Side-chain swaps in a minibinder against a bacterial SRPBCC family protein

A tryptophan on one helix of the target, a bacterial SRPBCC family protein, offers a binder both a broad aromatic face and a hydrogen bond donor. The site around it includes phenylalanines, methionines, a second tryptophan and an arginine.

The target sequence is: MEKIKIEAHINVRVESIWNAYNSAEDIMQWNHASDNWHCTSSINDLRIGGKFKNRMEAKDGSMGFDFEGTYTNLEPFKKIAYVMPDGRHVSINFESKKSATDIIVIFDAESENPIGMQRDGWQAILNNFKSYVEKTYANTQTGQSL

The starting minibinder, of 79 residues, is: MSDDDEENRRYVRYRLRVQLPDGRVYPFVIFVDPDGNIVVVGDPNLLRYLISLGGTQEEEPDDLTLLEAELREYLRRRR

Co-folded model of the target and the binder:
């Protein structure tokens, strides 16, 4: 299968990245491509063989679907791998750079749409995660008042 | 849903066309059960990304009806 690679450099330490990536409460905040969508529920059984399921809905009620997968590998603060219902594999690697983290996502391409468009779509979600955590965890990293 | 109920559910295939404001069109396949629940075939992250860019969608039936087990096998196959 052809694989697609996306990446981000995030100015947040890896422990915070891991928590935000896997916490249902955080997932519901960052897991959208635009303000016209929201994640209305998130279930995350974070263990090998466990499943995650994120309900994505357009705010106008016109469409909704589930994004889900089954975990195949987990190395805390380092790696997540899962398989989607159509058999496509995803791996996510977190590399600590002291106060920052490099994230690399590699996933199997599907055959219906151009590789470049698939990459752009997944990269947009990752960029939204980056924006969310850098905004949300910046005050925590500085140790400033609540 | 029980496993037996899932295997007996009937899904109708639709061709979904997502057209961006600049005129580009991207095809998707969706399956919809009688209750209106949607299973997106292909890349759901791409679909919601295209809608976020102002894409609009149009559906048409594709005369292909599958049971849940057949749908799972359909999704597993590669071109």
């Amino acid at each position: 299968m052809e694989k697609i690679k996306i990446e981000a450099h995030i100015n947040v330490r890896v422990e915070s990245i891991w928590n935000a990536y896997n916490s249902a409460e955080d997932i519901m905040q960052w897991n959208h491509a635009s303000d016209n969508w929201h994640c209305t529920s998130s279930i995350n059984d974070l263990r090998i063989g466990g499943k995650f399921k994120n309900r994505m809905e357009a705010k106008d009620g016109s469409m909704g679907f589930d994004f889900e997968g089954t975990y195949t590998n987990l190395e805390p603060f380092k790696k997540i791998a899962y398989v989607m219902p159509d058999g496509r594999h995803v791996s996510i690697n977190f590399e600590s750079k002291k106060s920052a983290t490099d994230i690399i996502v590699i996933f199997d391409a599907e055959s219906e749409n151009p590789i470049g468009m698939q990459r752009d779509g997944w990269q947009a979600i990752l960029n939204n995660f980056k924006s969310y955590v850098e905004k949300t965890y910046a005050n925590t990293q500085t140790g400033q008042s609540l | 849903m029980s496993d037996d109920d899932e295997e007996n559910r009937r899904y109708v295939r639709y061709r979904l066309r997502v057209q961006l404001p600049d005129g580009r069109v991207y095809p998707f396949v969706i399956f919809v059960d009688p209750d209106g629940n949607i299973v997106v075939v292909g890349d759901p992250n791409l679909l919601r990304y295209l809608i976020s860019l102002g894409g609009t969608q149009e559906e048409e039936p594709d005369d292909l009806t599958l049971l849940e087990a057949e749908l799972r096998e359909y999704l597993r196959r590669r071109r």

All structures and binding outcomes here are computed rather than measured. Each step makes one or more swaps in the best binder so far, called the reference. At the start, the binder meets the target mainly through its second helix, the preceding loop and two strands, with its Asp43 and Asn45 against the target's helical tryptophan, Trp122.

The first step, F28L, alters a second-strand phenylalanine that only grazes target Asn113. The variant is predicted to perform worse than the reference. It cannot be placed reliably on the target, and so faint a contact hardly explains why; the ring may support the binder's own fold.

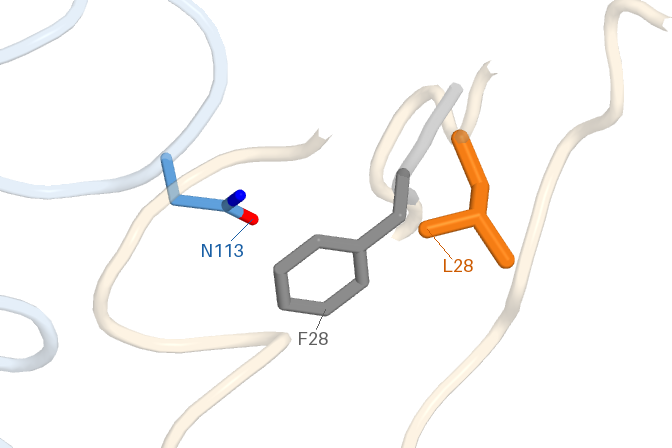
F28L overlaid on the reference pose near target Asn113, with the old side chain gray, the new one orange and target residues blue. Only one of the repeated predictions is pictured each time, with dashes for its possible hydrogen bonds; the text counts only contacts that most of the models share.

On the same strand, Y26L replaces a tyrosine that rests on target Pro114 and Met117. When it is introduced, predicted binding is weakened. No dependable complex emerges, perhaps because leucine lacks the flat ring that suits proline and methionine surfaces.

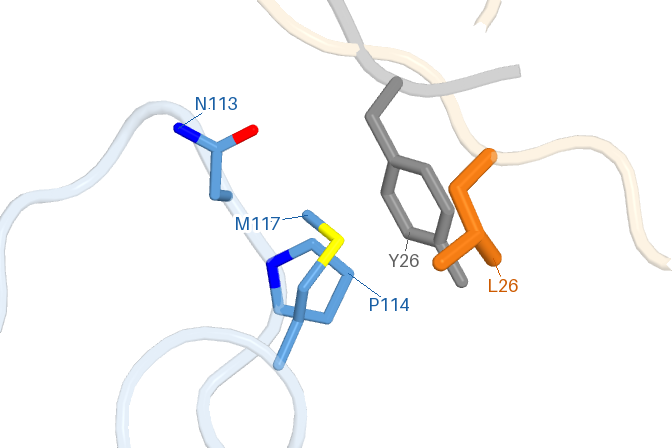
Y26L beside target Asn113, Pro114 and Met117.

I51D changes a second-helix isoleucine that lies against target Trp37. The computed outcome, relative to the reference, is a loss. The binder's placement becomes uncertain, plausibly because a carboxylate is costly to strip of water beside an aromatic face.

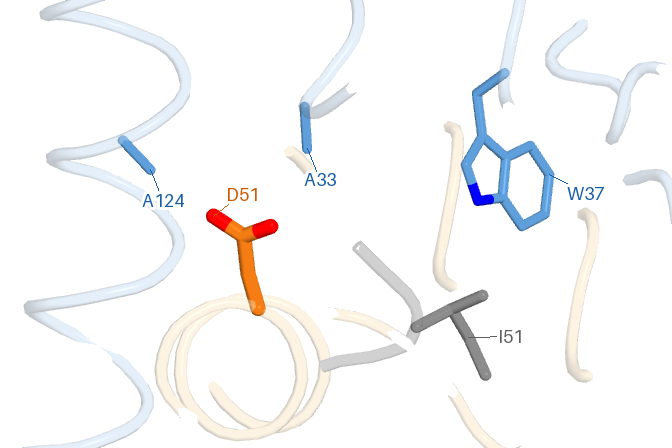
I51D overlaid on the reference pose, with target Ala33, Trp37 and Ala124.

F28L+I38L+R78K combines the first swap with changes at binder Ile38, which brushes target Met63, Gly64 and Phe65, and Arg78, which has no lasting partner. The combination impairs modelled binding and yields no trustworthy pose. Since F28L is unfavorable alone, the other swaps cannot be judged.

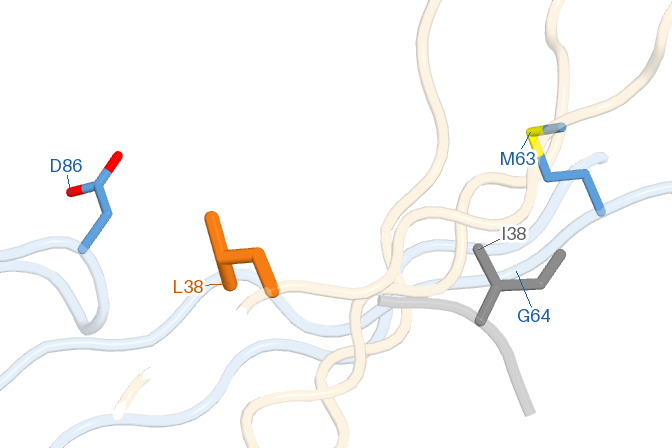
I38L overlaid on the reference pose, with target Met63, Gly64 and Asp86.

G42W+D43P+L46M reworks the loop and adjoining helix. Binder Gly42 makes a backbone hydrogen bond to target Arg88, while Asp43 forms a salt bridge with that arginine and a hydrogen bond with target Trp122. Binder Leu46 sits against target Asn113, Met117 and Gln118. The set is a predicted downgrade, with no clear docking position. Lost charge, altered loop geometry or poorer packing could each contribute.

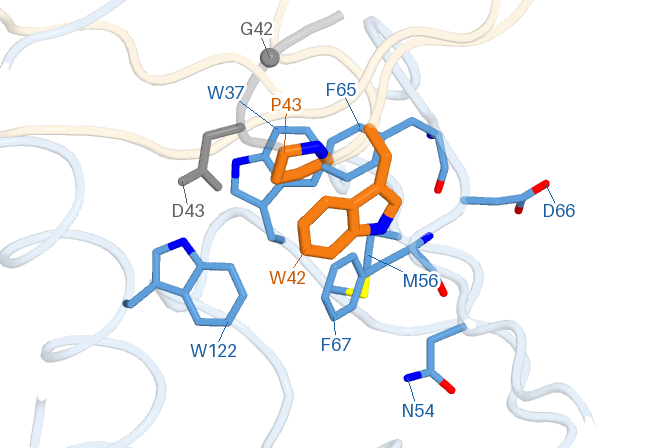
G42W and D43P overlaid on the reference pose, near target Trp37, Phe65, Phe67 and Trp122.

L46Y changes only that leucine, the neighbor of target Asn113, Met117 and Gln118. Predicted binding deteriorates. The complex is no longer well defined, suggesting that the space is too tight for a phenol ring.

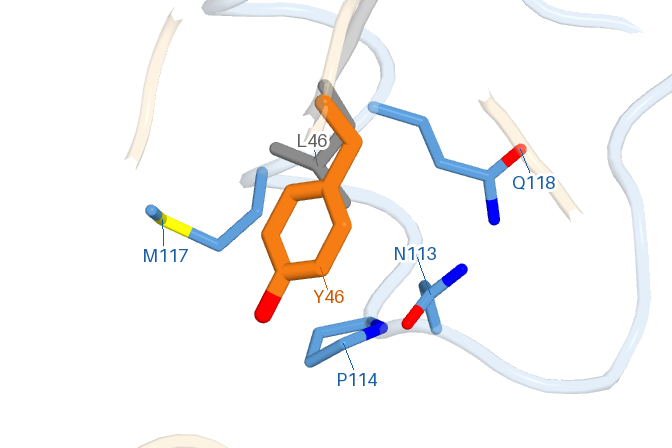
L46Y among target Asn113, Pro114, Met117 and Gln118.

P44I replaces the proline that opens the second helix and touches target Phe65 and Phe67. The variant is predicted to perform on par with the reference and is not kept. Isoleucine retains both contacts and adds target Met56, but binder Arg48 loses touch with target Phe65, so the changes may cancel.

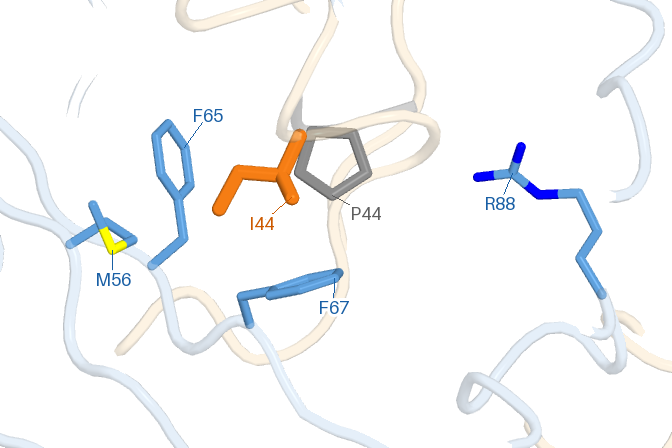
P44I with target Met56, Phe65, Phe67 and Arg88.

In L16A+S52G+R78D, the original leucine skims target Met63, the serine rests on target Ser34, and the arginine makes no steady contact. With these swaps, binding is expected to weaken, and the pose is unresolved. A trimmed strand side chain or a helical glycine might loosen the fold, but neither is tested alone.

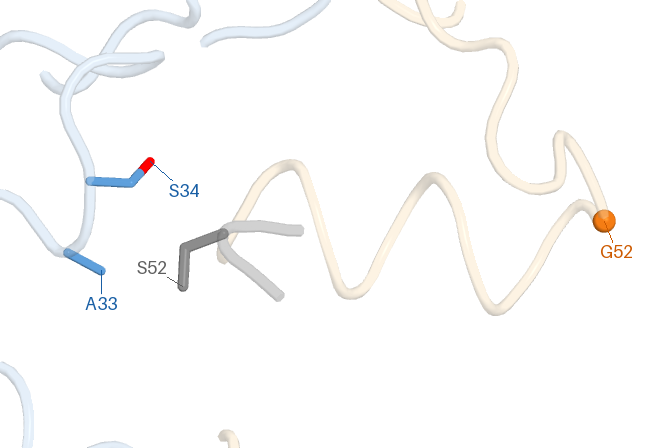
S52G overlaid on the reference pose, with target Ala33 and Ser34.

R48Q alters a second-helix arginine that hydrogen bonds to target Asn31, including its backbone, and lies along target Trp37, Met56 and Phe65. The predicted outcome is a large gain, and the variant becomes the reference. Glutamine keeps the Trp37 and Phe65 contacts, settles against target His32 and Ala33, and hydrogen bonds to the Ala33 backbone. Elsewhere, binder Asn45 reaches target Phe67, binder Ile51 reaches target Met63, and binder Ser52 hydrogen bonds to target Ser34. A shorter, neutral side chain probably suits these largely nonpolar surroundings and lets the helix seat more closely.

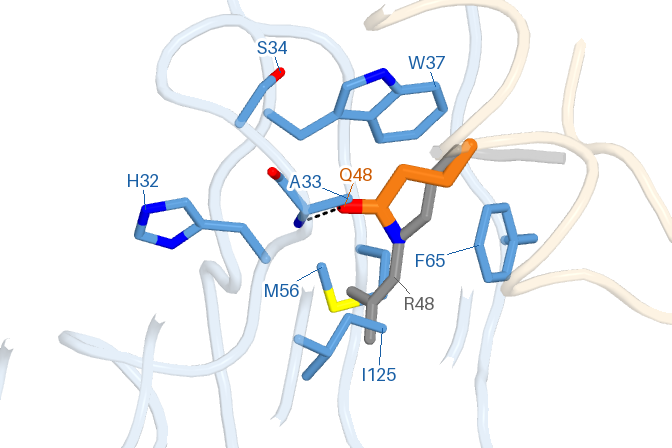
R48Q with target His32, Ala33, Ser34, Trp37, Met56 and Phe65.

T65V changes a threonine on the binder's fifth strand that has no regular contact with the target. It does not move predicted binding and is set aside. Valine likewise finds no partner, which probably accounts for the result.

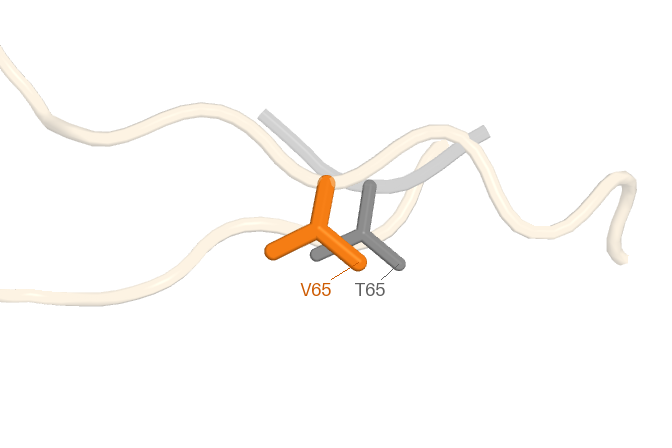
T65V, with no target residue near enough to draw.

V29H+N45Q+E58L lengthens binder Asn45, which touches target Phe67, Trp122 and Ile125, and changes two strand residues without stable contacts. It amounts to a downgrade in modelled binding. Gln45 keeps the same partners, His29 grazes target Glu112, and binder Leu47 meets target Phe65, but binder Ser52 loses its hydrogen bond to target Ser34. That loss may matter, though it cannot be traced to one swap.

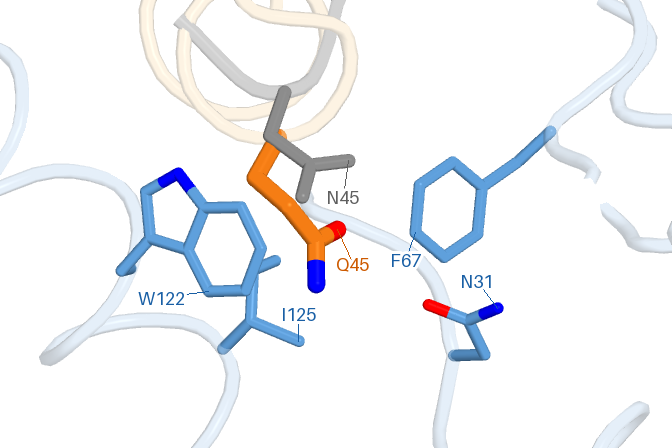
N45Q with target Asn31, Phe67, Trp122 and Ile125.

Y26F+L46F+Y49L alters three contacting residues. In the reference, Tyr26 and Leu46 share target Asn113 and Met117, Tyr26 also covers target Pro114, and Tyr49 lies over target Asp120, Gly121 and Ala124. Predicted binding deteriorates sharply. Phe46 keeps the leucine's partners, but Phe26 holds only Met117 and Leu49 loses Ala124. Binder Asn45 and Ile51 also part from target Phe67 and Met63, respectively, which suggests a less snugly seated helix.

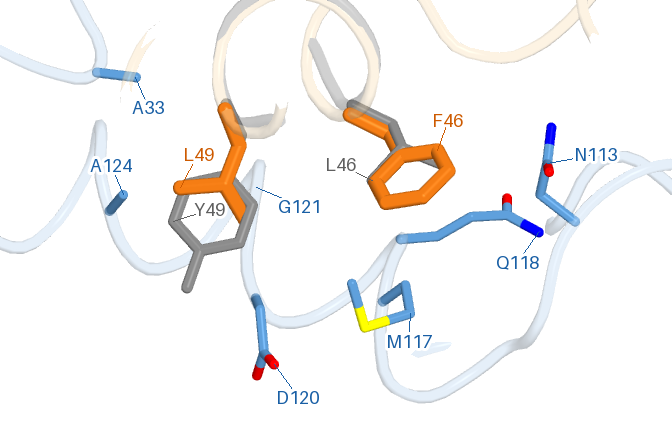
L46F and Y49L with target Asn113, Met117, Asp120, Gly121 and Ala124.

L46F alone replaces the leucine beside target Asn113 and Met117. The variant is predicted to perform far worse than the reference and has no reliable placement. As with tyrosine, the ring seems too bulky, and this swap could account for much of the preceding loss.

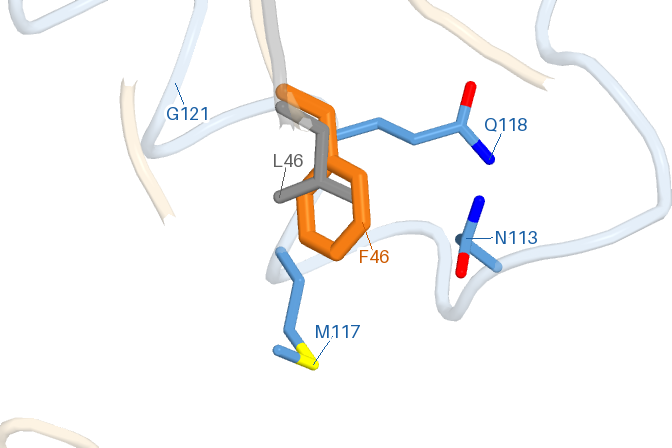
L46F with target Asn113, Met117, Gln118 and Gly121.

Y26T+L46Q+I51V changes both binder residues that meet target Met117, along with the isoleucine on target Trp37 and Met63. When it is introduced, computed binding is greatly weakened. No convincing complex is found, plausibly because all three swaps remove nonpolar surface.

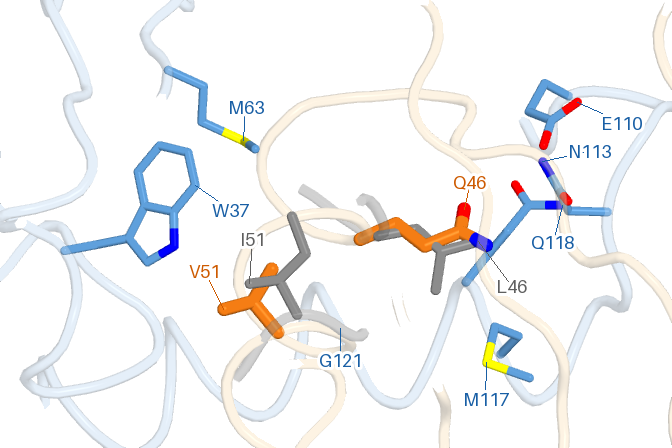
L46Q and I51V with target Trp37, Met63, Asn113 and Met117.

V29H+N45Q+L67T revisits the asparagine on target Phe67, Trp122 and Ile125, while binder Val29 and fifth-strand Leu67 have no persistent contacts. The predicted outcome is a gain, and all three swaps enter the reference. Gln45 keeps the same partners and the other two residues remain unengaged, so the contacts do not explain the improvement. The earlier set containing V29H+N45Q differs only at binder positions 58 and 67, which hints at an effect through the fold.

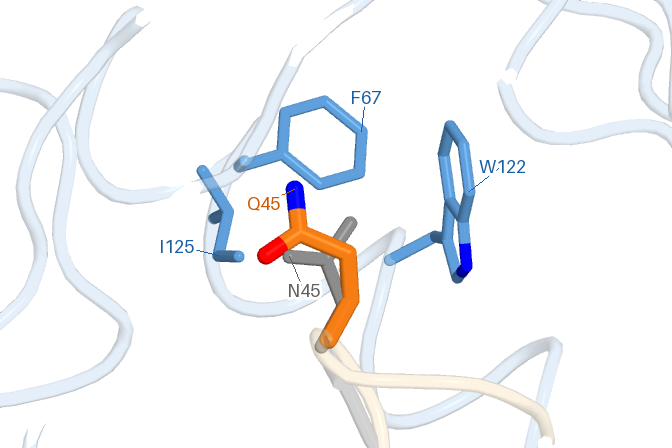
N45Q with target Phe67, Trp122 and Ile125.

E6D+E58L+T65V alters the binder's first helix and its fourth and fifth strands, at positions with no steady hold on the target. The set is predicted to be neutral and is not carried forward. The new residues make no lasting contacts either, and E58L appears tolerable in this company.

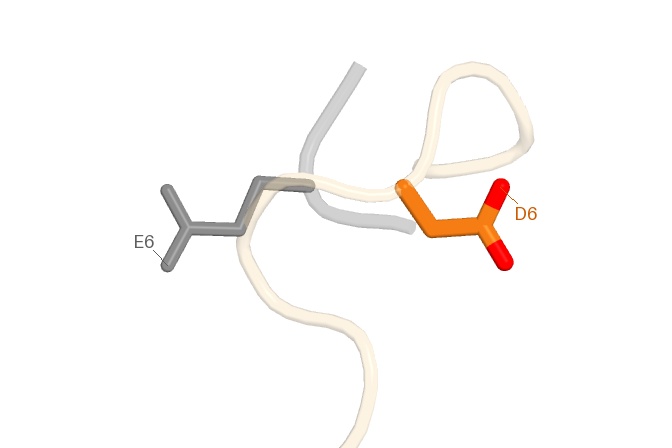
E6D, with no target residue near enough to draw.

D43Q replaces the loop aspartate, which now touches target Arg88, Glu110, Gln118 and Trp122, with a salt bridge to the arginine and a hydrogen bond to the tryptophan. Predicted binding falls steeply. Glutamine hydrogen bonds to Gln118 and Trp122 but loses Arg88 and no longer presses against the tryptophan. A neutral amide apparently cannot stand in for the charge pair.

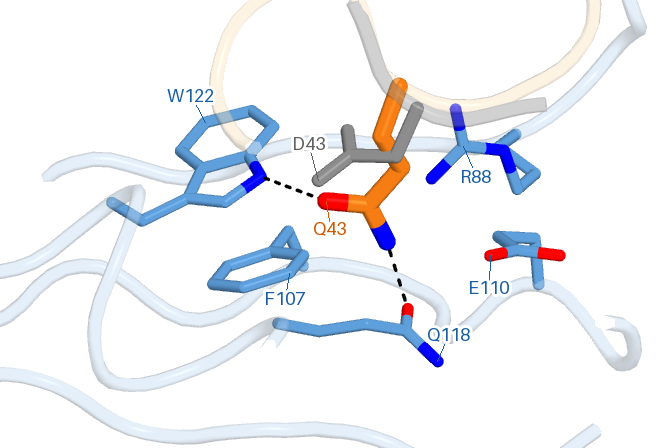
D43Q with target Arg88, Glu110, Gln118 and Trp122.

The best design carries V29H+N45Q+R48Q+L67T and is predicted to bind far better than the start, with a confidently modelled interface.

Its sequence is: MSDDDEENRRYVRYRLRVQLPDGRVYPFHIFVDPDGNIVVVGDPQLLQYLISLGGTQEEEPDDLTLTEAELREYLRRRR

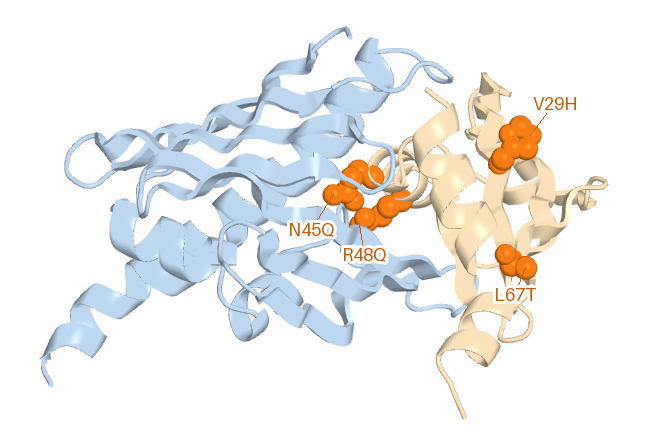
The whole final complex, with the target pale blue, the binder pale orange and the side chains that differ from the start as orange spheres.

The predictions favor a binder that engages this target through its second helix and the loop before it. In the loop, they favor aspartate at position 43, paired with target Arg88 and Trp122, beside the backbone bond from Gly42. On the helix, they prefer neutral glutamine to arginine at 48, where it reaches the backbone of target Ala33. They also favor leucine at 46 against target Met117 and a nonpolar residue at 51 against target Trp37. Position 44 accepts proline or isoleucine over the target's phenylalanines, and either amide at 45 reaches target Trp122.

Tyrosine is favored at binder position 26, over target Pro114 and Met117, and less certainly at 49, which is changed only in combination. The swaps to avoid, on these predictions, are those that put an aromatic ring at 46 or aspartate at 51, remove the charge at 43, or trade the ring at 26 or 28 for leucine.